# Substitutions in a helical minibinder against an ankyrin repeat protein

The target was an ankyrin repeat domain-containing protein from the Bacteroidota/Chlorobiota group: MKFKFALHLLLVFTLFLFDHGFTQDNINNDSLVESFVNDNNTNKIDSLIRVNGINKTYFNNSHTLLTLAISNSNLNLVKYLVEKVANVNIVLNTFTPLIQCAIYDKNTIAEYLLTHGAIVDGYNIHLWLWKSPLCKTSRNYSD

The starting design was a 67-residue minibinder: SEIAKELKFLQLIKAIFKAKQKLVKDGGLDPDDPDDRKIIIEKLKKVVKENGDEEDVKKILKILAAP

Modelled complex:
């Protein structure tokens, strides 16, 4: 028996290969996901949505496909993801899509999100203002 | 018009973020220190009053005053 296969049940080997092939290196690589967004690769983006769901987080819970599309200034992809019911009010490490738009001057995308259910929430702004890692990183570690 | 008002409010939020980042990064203030937080709040109130219209100033002062 080559490759040490105990072939009593093919189901066990199928589940093992399925787990290794589908969940890890090829579909969930953050750099690869970002490249699909940057290249506007709709087929690959649709595959990510089917496998992981529209609101899957990437880059250590700092991004979704929607927030990556915002980072890429890709209004058409933002519209596409919103049509597929992406969470426009998702909170990622105190950031929301609207806060991201404000900080990085994505005014056209912000206008679209505001007309499609995004809200300016005072509690989320308070939390972001005082608890955001961006406000703390350079001071807490520097000297 | 309503969207335009919300977009203007978001620009004020950006100005507050930049001012806070400058106070923390360049000014040496720690937002987790209660005394430094009071200083940060007072300086951010000034930024808000200088850059926002009356309605937006009122909204932001409420957010800054929240516990």
């Amino acid at each position: 028996m080559k490759f040490k296969f105990a072939l009593h049940l093919l189901l066990v080997f199928t589940l093992f290969l399925f787990d290794h092939g589908f969940t890890q290196d090829n579909i969930n690589n953050d750099s690869l996901v970002e490249s699909f967004v940057n290249d506007n690769n709709t087929n690959k983006i649709d595959s990510l949505i089917r496998v992981n769901g529209i609101n899957k987080t990437y880059f250590n819970n700092s991004h979704t496909l929607l927030t990556l599309a915002i980072s890429n200034s890709n209004l058409n992809l933002v519209k596409y993801l919103v049509e597929k019911v992406a969470n426009v009010n998702i909170v990622l490490n105190t950031f929301t899509p609207l806060i991201q738009c404000a900080i990085y001057d994505k005014n056209t995308i912000a206008e679209y999100l505001l007309t499609h259910g995004a809200i300016v929430d005072g509690y989320n702004i308070h939390l972001w203002l005082w608890k955001s890692p961006l406000c703390k990183t350079s001071r807490n570690y520097s000297d | 018009s309503e969207i335009a008002k919300e977009l203007k409010f978001l620009q004020l939020i950006k100005a507050i973020f930049k001012a806070k980042q400058k106070l923390v990064k360049d000014g040496g203030l720690d937002p987790d220190d209660p005394d430094d937080r009071k200083i940060i709040i007072e300086k951010l109130k000034k930024v808000v009053k200088e850059n926002g219209d009356e309605e937006d100033v009122k909204k932001i002062l409420k957010i800054l005053a929240a516990p």

The site was mostly helical and largely hydrophobic, running from target E111, L114 and T115 past A102, I103 and I125 to W128, L129 and W130. The binder laid its first helix along this surface, while its other helices and loops reached W130 and H126. Below, residues numbered up to 67 are the binder's, and higher numbers are the target's.

All structures, and all gains, losses and ties, were computational estimates rather than measurements. A script chose the substitutions, and each design was compared with the baseline, the best design up to that point.

## 1. I3V + K14R

This design ranked level with the starting baseline and was not kept. In the first helix, V3 preserved the isoleucine's contacts with E111, L114 and T115. R14 lost the lysine's salt bridge to D105 but hydrogen-bonded to the I103 backbone, and Q11 gained a hydrogen bond to D105, which may have compensated.

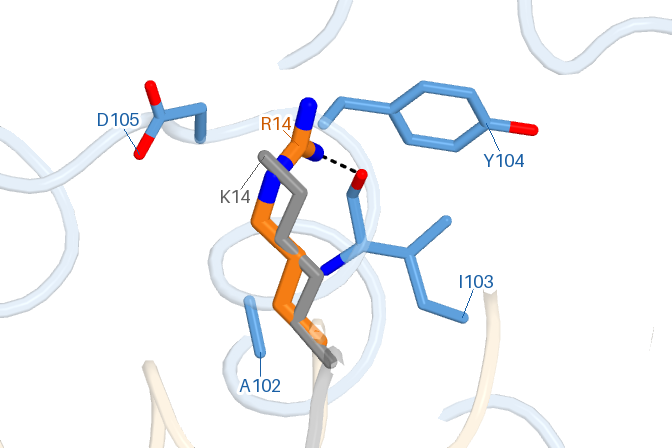
K14R near target A102, I103 and D105, with the old side chain gray, the new one orange and target residues blue. In every panel, a dashed line is a polar contact in that particular model; the discussion ignores those that don't recur across predictions.

## 2. F9W + F17Q

The pair was predicted to bind worse. F9 had rested against V120 and I125, whereas the bulkier tryptophan met only I125. Further along the first helix, F17 had touched I103, W128, L134 and C135, and glutamine retained just W128. A poor fit at 9 or a polar group in greasy surroundings at 17 could have been responsible.

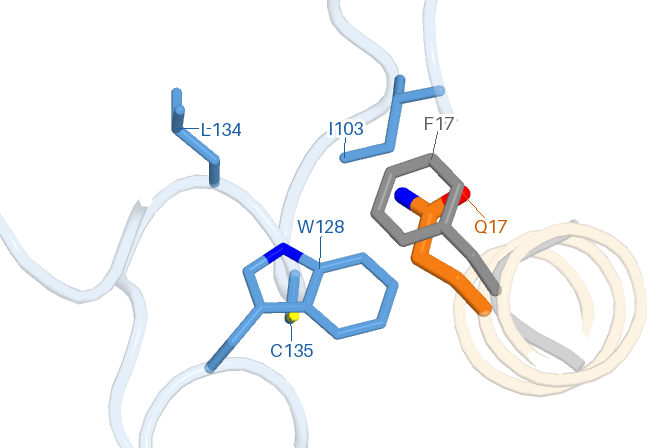
F17Q with target I103, W128, L134 and C135.

## 3. L7F + I16L + I63L

These substitutions also ranked worse. F7 left E111 and L114 for N107, keeping A110, and L16 lost a marginal contact with L129. In the third helix, L63 stayed against G122 and I125 but lost H126, including a backbone hydrogen bond. All were hydrophobic exchanges, so shape probably mattered.

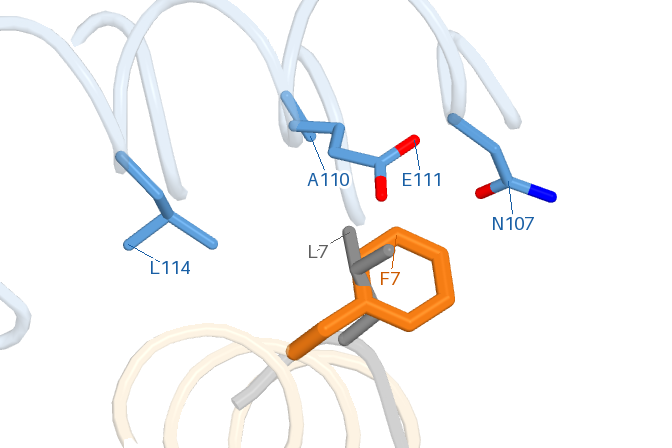
L7F with target N107, A110, E111 and L114.

## 4. F17A + K38A

Predicted binding improved, and this became the baseline. Of the phenylalanine's partners, A17 kept only W128, while position 38 in the second helix had no stable target contact before or after. E6 gained V120, and the D32 salt bridge to K136 disappeared. These contacts hardly explained the gain, though alanine favors helices and removing the ring may have eased crowding.

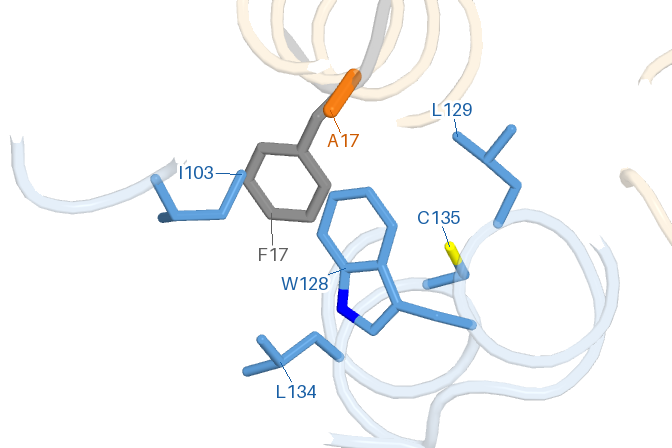
F17A with target I103, W128, L134 and C135.

## 5. L10F + Q11D + K14S

The design ranked far worse and could not be placed reliably on the target. In the baseline, L10 had nestled against A102 and V120, Q11 had hydrogen-bonded to N107, and K14 had paired with D105. Removing a positive charge and adding a negative one near D105 was plausibly unfavorable, as was extra bulk at 10.

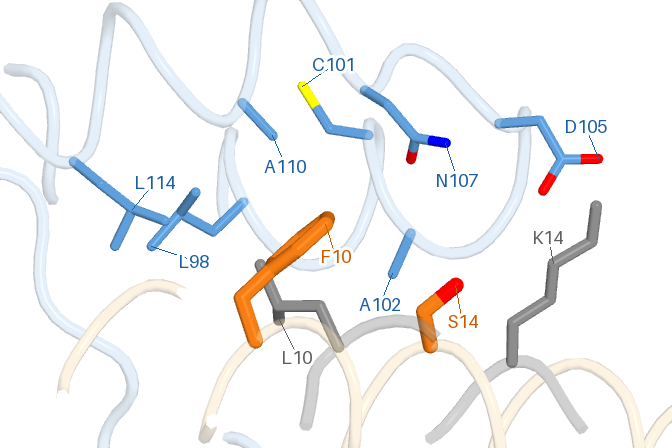
L10F and K14S with target A102, D105, N107 and L114.

## 6. E6Q + Q11S + A66M

This combination was predicted to bind better and was carried forward. Q6 kept L114 and V120 while shedding a charge beside these nonpolar residues. Near the binder's C terminus, M66 added Y123 to the alanine's contact with H126. Either could have helped. S11 gave up the hydrogen bond to N107, which therefore seemed dispensable.

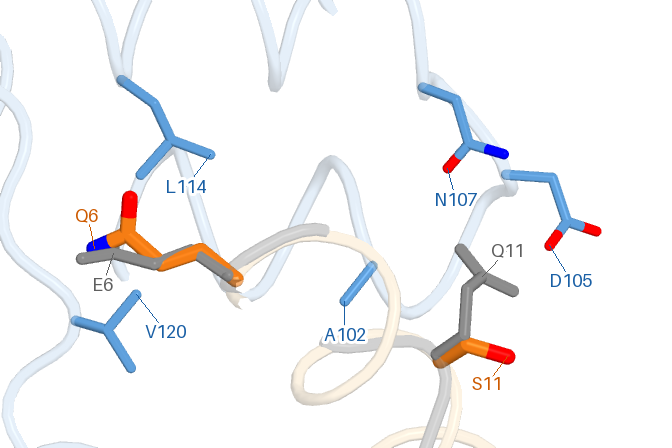
E6Q and Q11S with target D105, N107, L114 and V120.

## 7. I3V + V24M

The ranking was essentially unchanged, so the baseline stood. V3 held E111 and L114 but no longer reached T115. Late in the first helix, M24 traded the valine's contact and backbone hydrogen bond with T137 for a contact with K136. Both ends of this helix appeared to allow some variation.

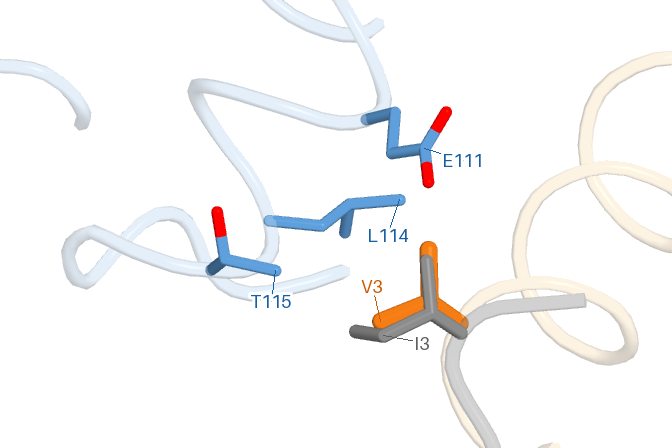
I3V with target E111, L114 and T115.

## 8. K14Y + K20M + L64R

Predicted binding was far worse, and no trustworthy binding mode emerged. Tyrosine could not reproduce K14's salt bridge to D105, nor could methionine supply K20's side-chain hydrogen bond to the L129 backbone. L64R also introduced a charge where leucine had grazed L129 and W130. Any of these could have unsettled the complex.

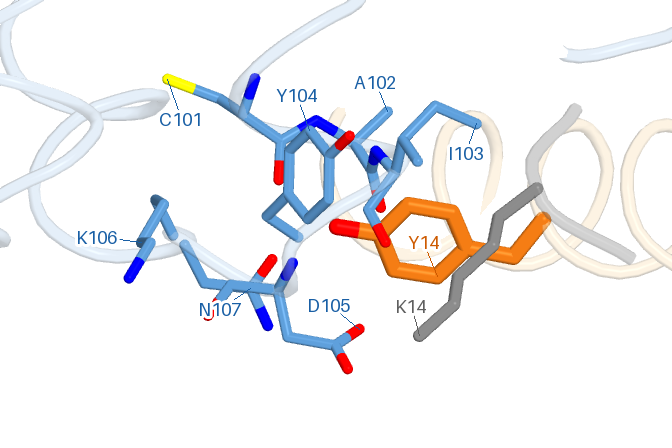
K14Y, laid onto the earlier design's pose, with target A102, I103 and D105.

## 9. A17L + D32T

This pair ranked worse. L17 added I103 to the alanine's contact with W128, but neighboring I16 lost L129. In the binder's loop, T32 still touched K136 but could not form the salt bridge that D32 had regained in the baseline. The cost could have come from that lost charge or from renewed bulk at 17.

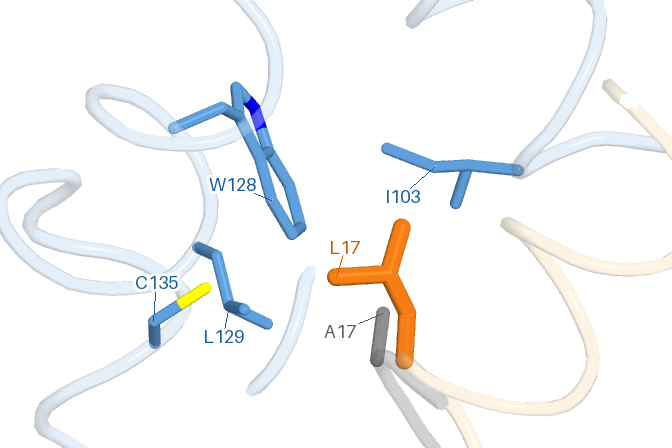
A17L with target I103, W128 and L129.

## 10. I13L + K25E

The design ranked better and took over as the baseline. In the middle of the first helix, I13 had contacted only I125, whereas L13 reached A102, I125 and W128. E25 lost a backbone hydrogen bond to T137 and merely brushed T137 and S138. Leucine, which branches farther from the backbone, probably filled the hydrophobic hollow better, although it was not tested alone.

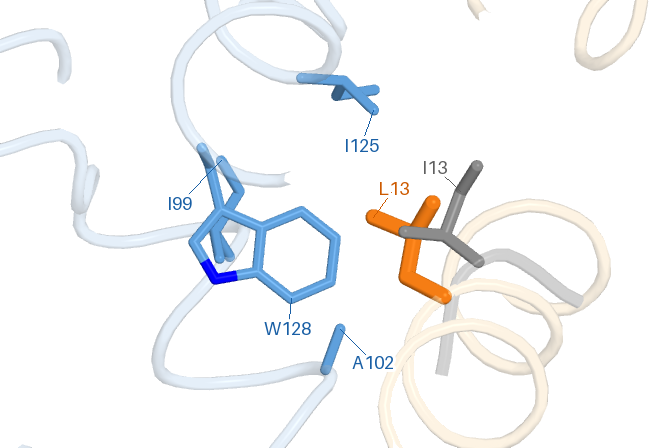
I13L with target A102, I125 and W128.

## 11. Q21M + G27R

These changes were predicted to bind worse. Neither original residue, both late in the first helix, had engaged the target consistently. M21 picked up C135, and R27 remained uninvolved. The contacts did not explain the decline; losing a glycine near the helix end may have strained the turn.

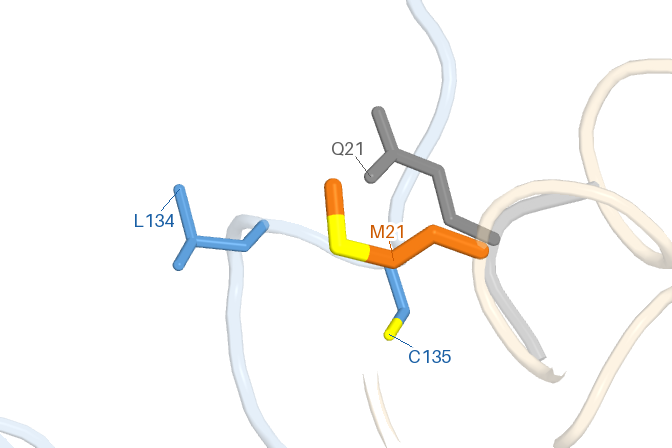
Q21M with target L134 and C135.

## 12. Q21W + R37W + P67L

The result ranked far worse, and the binder shifted on the target. W21 only skimmed Y141, while W37 lost the arginine's contact with W130. Terminal L67 touched H126, L129 and W130 but lacked the backbone hydrogen bond to H126. With Q6 leaving V120 and L13 leaving A102, the added bulk seemed to have displaced the first helix.

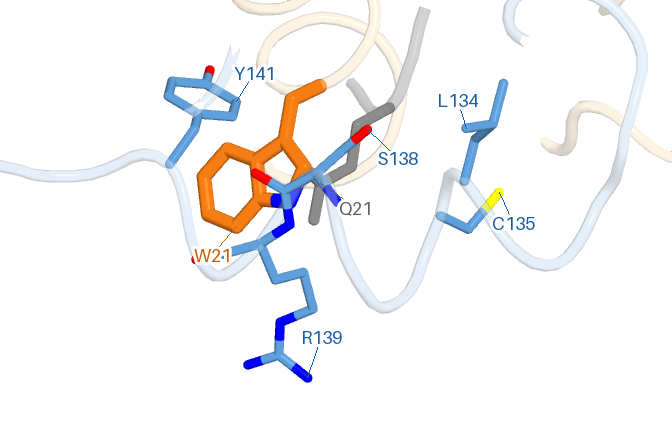
Q21W with target L134, C135 and Y141.

## 13. I3V + K14R + Q21M

Predicted binding was worse here too. R14 kept the D105 salt bridge, added A102 and hydrogen-bonded to the I103 backbone, and M21 reached Y141. However, V3 lost T115, L10 lost V120, L13 lost A102 and I16 lost L129. The new contacts apparently did not make up for looser hydrophobic packing along the helix.

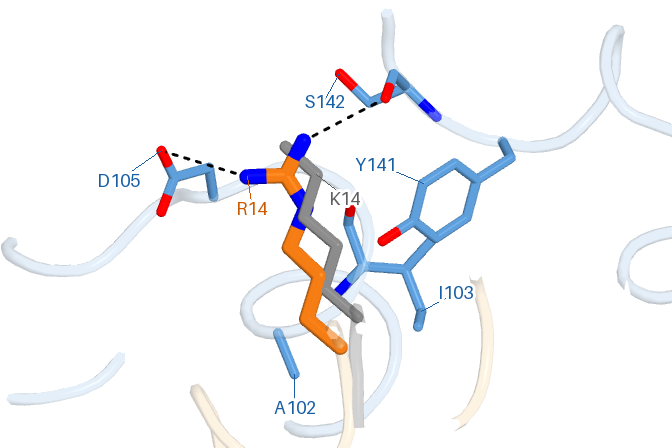
K14R with target A102, I103 and D105.

## 14. I3F + V24F + R37N

This design ranked far worse, with an altered binding position. F3 kept the isoleucine's partners and F24 found L134 and C135, but the short N37 scarcely reached W130, against which arginine had rested. The first helix gained contacts around W128 and I103 while Q6, L7 and L13 lost V120, A110 and A102 respectively, suggesting that it had tilted.

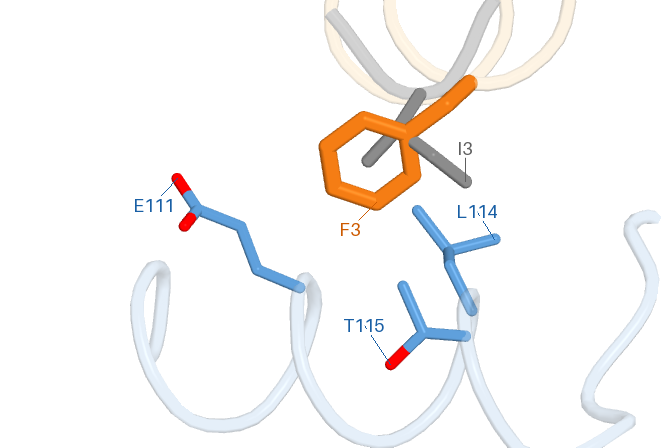
I3F with target E111, L114 and T115.

## 15. L7S + D32E + I40V

The trio was predicted to bind far worse. L7 had covered A110, E111 and L114, and the small polar serine left that patch almost bare. E32 lost the K136 salt bridge despite keeping its charge, while V40 in the second helix still met W130. The changes at 7 and 32 were thus the likelier causes.

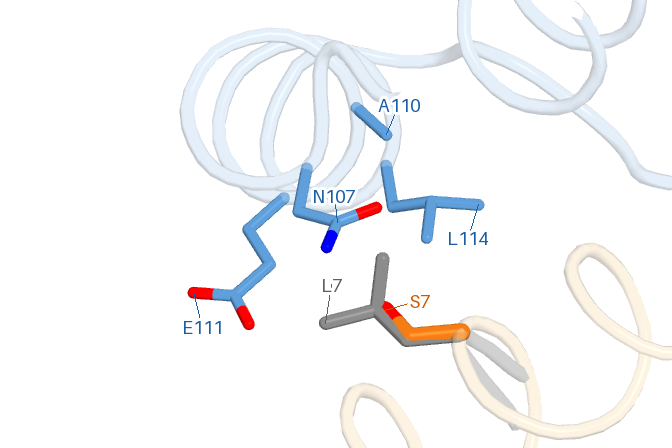
L7S with target A110, E111 and L114.

## 16. K14W + K20V

Replacing both lysines ranked far worse. W14 still touched I103 but could not pair with D105. V20 lost W130 and the hydrogen bond to the L129 backbone, and F9, L10 and L13 each lost hydrophobic contacts. A new backbone hydrogen bond from L64 to W130 did not rescue the design. The lysines may have helped hold the helix in register.

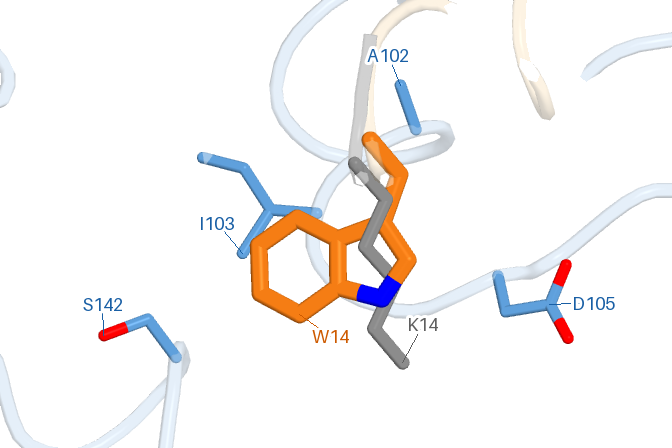
K14W with target A102, I103 and D105.

## 17. I3V + K14R

Against the current baseline, this pair ranked worse, although it had been neutral in design 1. R14 again exchanged the D105 salt bridge for a hydrogen bond to the I103 backbone. This time V3 lost T115, L10 lost V120 and L13 lost W128. Position 11, now serine, also offered no compensating bond to D105, which may partly explain the difference.

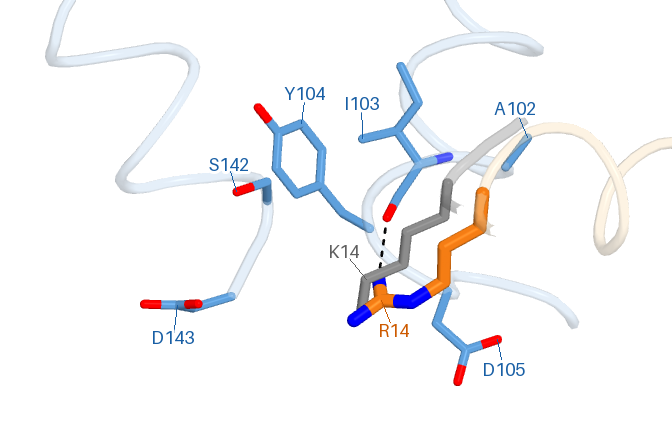
K14R with target I103, Y104 and D105.

## 18. K14R + I40M

This design was likewise predicted to bind worse. M40 maintained the isoleucine's contact with W130. R14 hydrogen-bonded to the I103 backbone but lost the lysine's side-chain packing there and its salt bridge to D105, and L10 again left V120. The recurring pattern pointed to arginine, though it was never tested alone.

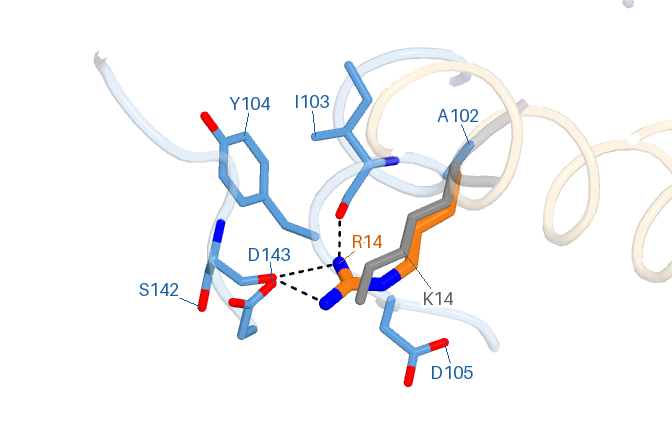
K14R with target A102, I103 and D105.

## The best design and what the target wanted

Design 10 was the best overall and ranked far better than the start, with a confidently predicted interface. It carried E6Q + Q11S + I13L + F17A + K25E + K38A + A66M: SEIAKQLKFLSLLKAIAKAKQKLVEDGGLDPDDPDDRAIIIEKLKKVVKENGDEEDVKKILKILAMP

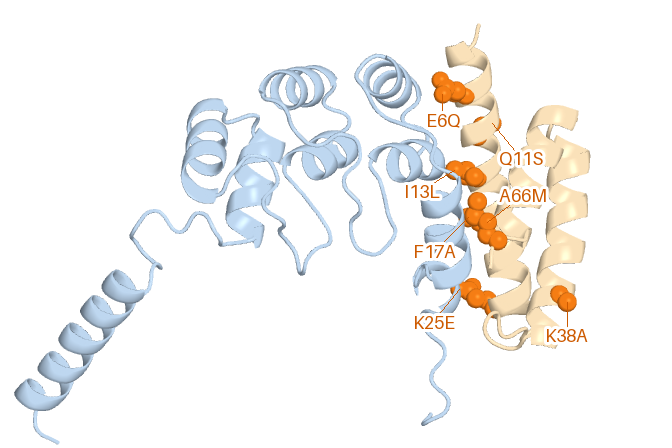
The whole final complex, with the target pale blue, the binder pale orange and side chains that differ from the start as orange spheres.

The predictions favored a closely fitted hydrophobic stripe on the binder's first helix: I3 and L7 against E111 and L114, F9 and L10 against V120, and L13 among A102, I125 and W128. Neutral Q6 and small A17 accompanied the gains, although no substitution was tested in isolation.

Lysine was preferred at 14, pairing with D105, and at 20, hydrogen-bonding to the L129 backbone. Target W130 was best surrounded by P31, the long R37 and aliphatic I40 and I41, with D32 reaching K136 nearby. I63, M66 and P67 engaged H126, supplying nonpolar contacts and backbone hydrogen bonds.

The predictions argued against replacing either lysine with an uncharged residue, shortening 7 or 37, and introducing large aromatics along the first helix. Even arginine at 14 was neutral at best. Extra peripheral contacts did not pay off when the central hydrophobic packing loosened.